Scientist: The target is the bacterial UPF0102 protein A3F13_00320: MSVDLEKNTVVIGNLAEEDACQFLKKQGLIFVEKNFTVYDQNGKKNGEIDLIMRDGDYHVFIEVKTRSNPNYGNSLEMISKQKIARIIRTATRFLQHGDLLDNTYCRFDVIGISQSLEKPNTQTITWIKDAFQVQY

The starting antibody Fv, numbered sequentially along each chain, is: VH: QVQLVQSGAEVKKPGASVKVSCKASGYTFTRSYMNWVRQAPRQGLEWMGMIKPGDGSTRYAQKFKDRVTMTRDTSTSTVYMELSSLRSEDTAVYYCARSTAATFYLPLDYWGQGTLVTVSS VL: DIVMTQTPLSLSVTPGQPASISCRSSESIENSNGLILLYWYLHKPGQPPQLLIYLAEDRESGVPDRFSGSGSGTDFTLKISRVEAEDVGVYYCMQGLGGIFTFGGGTKVEIK

Colleague: All structures and effects here come from comparing computed predictions, not from measurements.

Scientist: What comes of light-chain Leu35 to Ile with Leu55 to Thr?

Colleague: Leu35 rests against target Ala85, Ile88 and Arg89, and Leu55's backbone hydrogen-bonds to that arginine. The modelled interaction gets much weaker. No reliable pose emerges, so contacts cannot explain why.

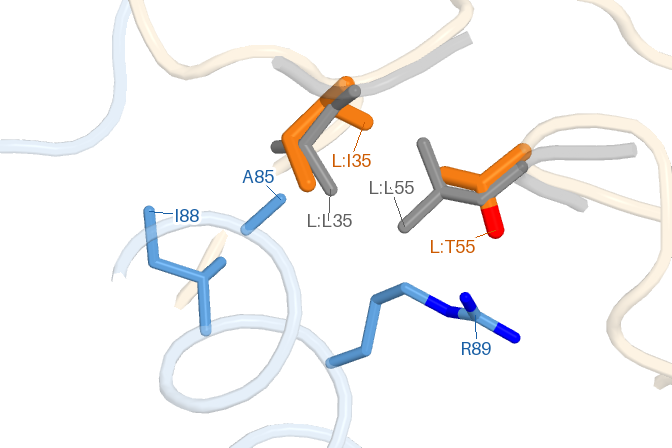
Light-chain Leu35 to Ile and Leu55 to Thr near target Ala85, Ile88 and Arg89, with old side chains gray, new ones orange and target residues blue. In every panel, a dashed line is a polar contact in that particular model; the discussion ignores those that don't recur across predictions.

Scientist: And light-chain Ser32 to Tyr with Tyr54 to Thr?

Colleague: Ser32 grazes target Lys81 and Gln135; Tyr54 lies against target Thr92 and Gln96, hydrogen-bonding to the latter. This variant's modelled interaction is far weaker. Tyr32 meets target Gln135, but Thr54 seems too short to reach the helix, and heavy-chain Tyr105 leaves target Val134 and Gln135.

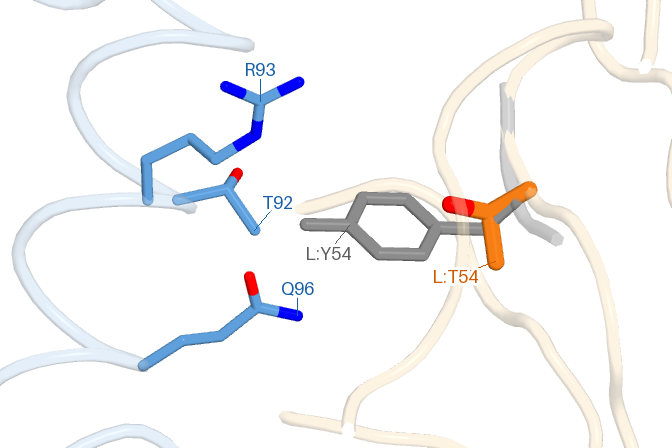
Light-chain Tyr54 to Thr near target Thr92, Arg93 and Gln96.

Scientist: What about light-chain Ser32 to Trp with Gly96 to Leu?

Colleague: Ser32 skims target Lys81 and Gln135, and Gly96 skims target Tyr136. The modelled interaction weakens sharply. Trp32 and Leu96 press against target Gln135 and Tyr136 respectively, perhaps crowding the target's tail.

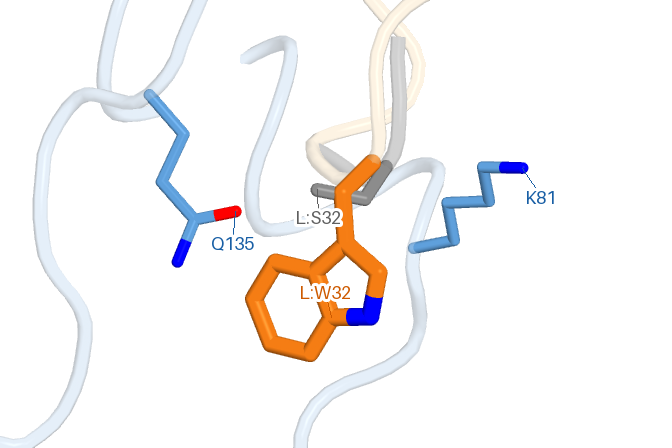
Light-chain Ser32 to Trp near target Lys81 and Gln135.

Scientist: Light-chain Ser32 to Gln with Asn33 to Phe?

Colleague: Beside the lightly engaged Ser32, Asn33 touches target Ile84 and Ile88 and hydrogen-bonds to the target backbone at Ala85, Gln133 and Gln135. The modelled interaction stays about level, and the start remains the running best. Phe33 nestles against target Ile84, Ile88 and Phe132, so hydrophobic packing may offset the lost bonds.

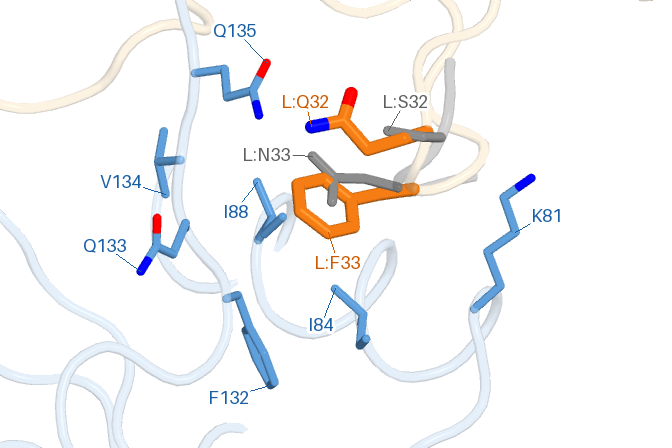
Light-chain Asn33 to Phe and Ser32 to Gln near target Lys81, Ile84, Ile88 and Phe132.

Scientist: Suppose light-chain Ser32 to Gln accompanies heavy-chain Tyr33 to Phe?

Colleague: The serine brushes target Lys81 and Gln135; the tyrosine has no stable contact. The modelled interaction gets weaker. Both new residues behave like the old, but light-chain Asn33 loses its bond to target Gln135, and heavy-chain Asp109 nears target Asp102, possibly repelling it.

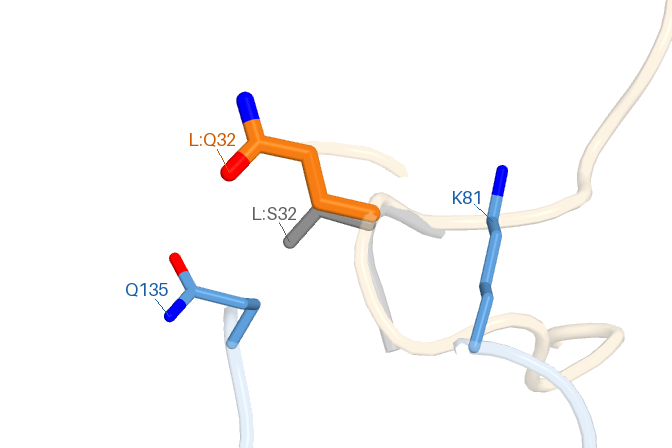
Light-chain Ser32 to Gln near target Lys81 and Gln135.

Scientist: How about heavy-chain Thr100 to Ile with light-chain Glu30 to Arg?

Colleague: Thr100 hardly reaches target Asp102, while Glu30 forms a salt bridge with target Lys81. A weaker modelled interaction results. Ile100 finds target Leu101, but Arg30 cannot pair with a positive lysine, a loss that probably outweighs the added packing.

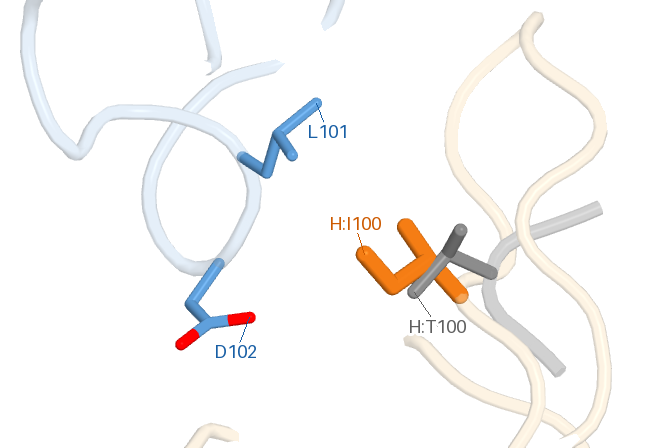
Heavy-chain Thr100 to Ile near target Leu101 and Asp102.

Scientist: Light-chain Leu35 to Met with Gly99 to Met?

Colleague: Leu35 sits on target Ala85, Ile88 and Arg89; Gly99 grazes target Tyr136. The modelled interaction weakens. Met35 keeps the same partners and Met99 leans on that tyrosine, so the contacts offer no clear reason.

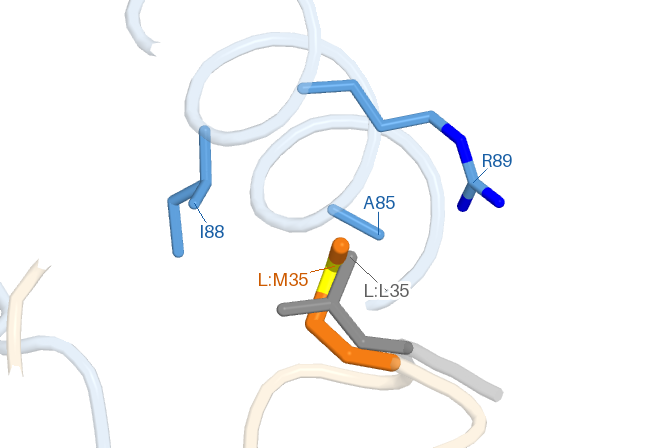
Light-chain Leu35 to Met near target Ala85, Ile88 and Arg89.

Scientist: What do heavy-chain Ala102 to Gln and Tyr105 to Arg do?

Colleague: Ala102 has no steady partner. Tyr105 lies along target Val134, Gln135 and Tyr136, bonding to Gln135's backbone. The modelled interaction gets stronger, making this variant the running best. Gln102 only brushes target Leu101, Thr104, Tyr105 and Cys106, and Arg105 just reaches target Val134, leaving the gain unexplained.

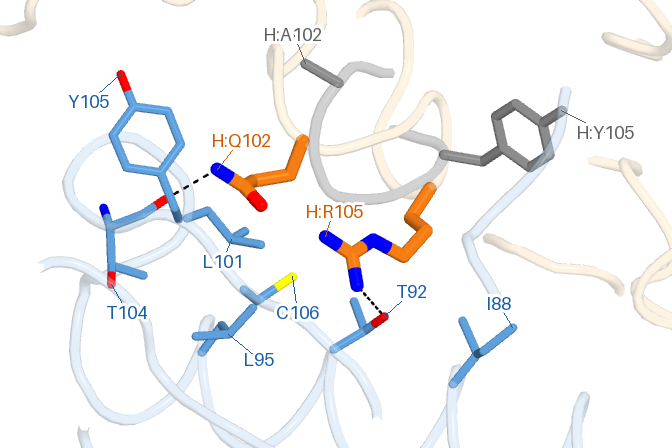
Heavy-chain Tyr105 to Arg and Ala102 to Gln near target Leu101, Thr104, Tyr105 and Cys106.

Scientist: From there, heavy-chain Thr103 to Ile with light-chain Asn33 to Gln?

Colleague: Thr103 touches target Val134, and Asn33 bridges the target's helix and tail. The modelled interaction becomes much weaker. Ile103 shifts to target Cys106 and Phe108. Gln33 keeps the tail bonds but loses target Ala85 and Ile88, suggesting that the longer amide fits poorly, though either replacement could be responsible.

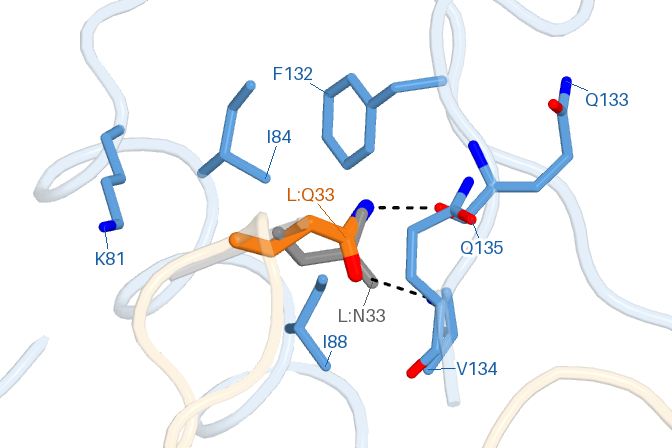
Light-chain Asn33 to Gln near target Ile84, Ile88, Gln133 and Gln135.

Scientist: And light-chain Asn33 to Ile with Arg59 to Leu?

Colleague: Asn33 makes that same bridge, while Arg59 has no lasting contact. The modelled interaction is far weaker, with no dependable pose. Since a Phe33 variant holds level, isoleucine's branching near the backbone may matter more than lost polarity, but Leu59 could also contribute.

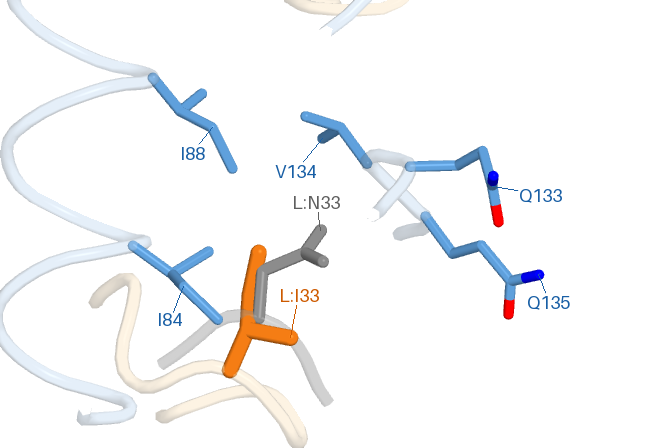
Light-chain Asn33 to Ile near target Ile84, Ile88 and Gln135.

Scientist: Heavy-chain Arg31 to Tyr with light-chain Tyr54 to Ser?

Colleague: Arg31 lies against target Tyr105, and Tyr54 against target Thr92 and Gln96. This pair weakens the modelled interaction. Tyr31 spreads over target Asn103, Thr104 and Tyr105, but Ser54 loses the helix, again suggesting that a short side chain cannot span the gap.

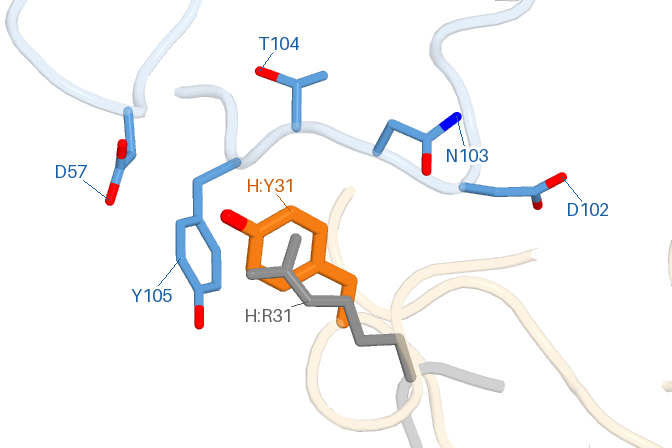
Heavy-chain Arg31 to Tyr near target Asn103, Thr104 and Tyr105.

Scientist: What about heavy-chain Ser32 to Asn with light-chain Glu60 to Gln?

Colleague: This serine lacks a steady contact; Glu60 hydrogen-bonds to target Gln96. The modelled interaction is essentially unchanged, so the running best stands. Asn32 grazes target Asp102, and Gln60 keeps the bond, which apparently needs no charge.

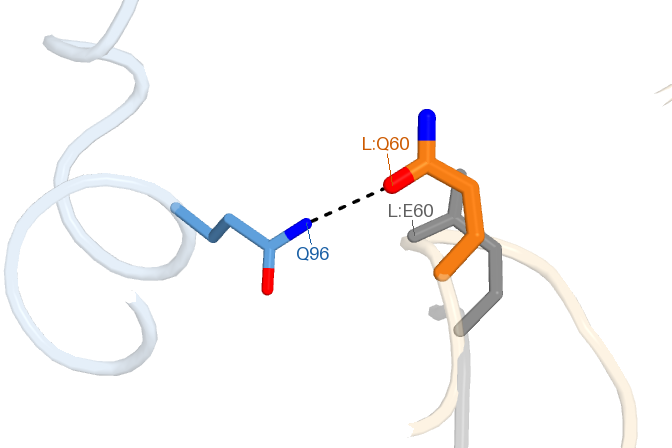
Light-chain Glu60 to Gln near target Gln96.

Scientist: Heavy-chain Thr28 to Gln with light-chain Asn31 to Trp?

Colleague: Thr28 has no regular partner, while Asn31 bonds to the backbone of target Gln135. The modelled interaction weakens greatly. The pose is uncertain, so it is only a guess that tryptophan overfills a small polar site.

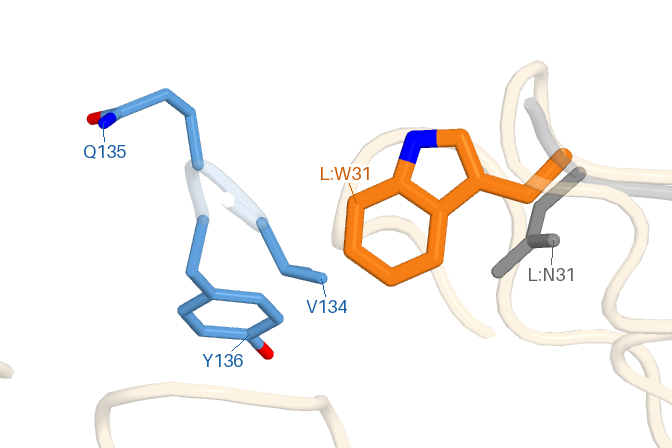
Light-chain Asn31 to Trp near target Val134, Gln135 and Tyr136.

Scientist: And heavy-chain Phe104 to Leu with light-chain Glu60 to Ser?

Colleague: In the running best, Phe104 has no stable contact, and Glu60 bonds to target Gln96. The modelled interaction strengthens, and both replacements are kept. Leu104 settles among target Ala91, Thr92, Leu95, Cys106 and Phe108, a largely hydrophobic patch that may suit leucine better than a rigid ring. Ser60 only skims target Gln96, which now bonds to light-chain Arg59's backbone, so either replacement may help.

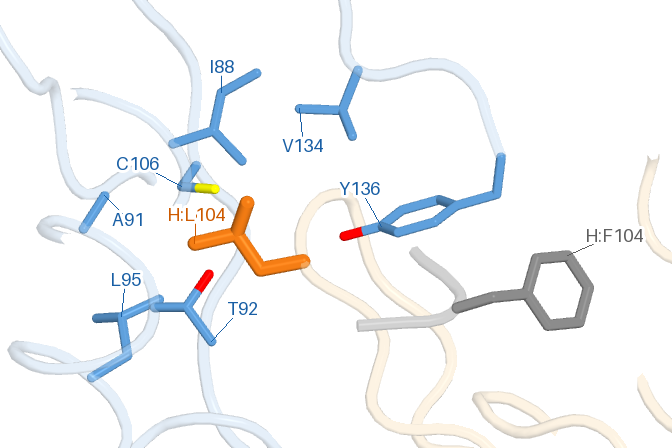
Heavy-chain Phe104 to Leu near target Ala91, Thr92, Leu95 and Cys106, with the old binder overlaid on the new pose.

Scientist: Which design is best overall?

Colleague: The one carrying heavy-chain Ala102 to Gln, Phe104 to Leu and Tyr105 to Arg, plus light-chain Glu60 to Ser. Its modelled interaction is much stronger than the start's, with a confidently predicted interface: VH: QVQLVQSGAEVKKPGASVKVSCKASGYTFTRSYMNWVRQAPRQGLEWMGMIKPGDGSTRYAQKFKDRVTMTRDTSTSTVYMELSSLRSEDTAVYYCARSTAQTLRLPLDYWGQGTLVTVSS VL: DIVMTQTPLSLSVTPGQPASISCRSSESIENSNGLILLYWYLHKPGQPPQLLIYLAEDRSSGVPDRFSGSGSGTDFTLKISRVEAEDVGVYYCMQGLGGIFTFGGGTKVEIK

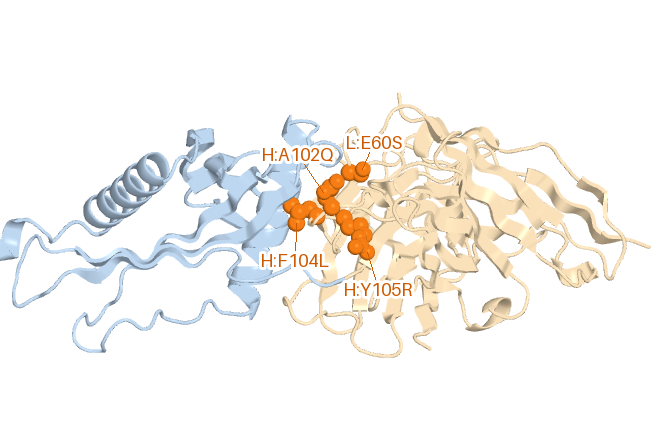
The final complex, with the target pale blue, the binder pale orange and replaced side chains as orange spheres.

Scientist: So what does this target want from a binder?

Colleague: On the heavy-chain side, the predictions favor aliphatic Leu104 between the target's helix and strand, flanked by polar Gln102, Thr103 and Arg105, with positive Arg98 pairing with target Asp102.

On the light-chain side, they favor small amides at 31 and 33 for the backbone of the target's tail, though Phe33 appears tolerable. Leu35 and aromatic Tyr54 cover the helix, while acidic Glu30, Glu57 and Asp58 meet target Lys81, Arg89 and Arg93. Position 60 can be small and neutral.

Because replacements come in pairs, individual blame is tentative, but the predictions disfavor shortening light-chain Tyr54, reversing light-chain Glu30's charge, putting Ile or Gln at light-chain 33, and adding bulk around the target's tail at light-chain 31, 32, 96 or 99.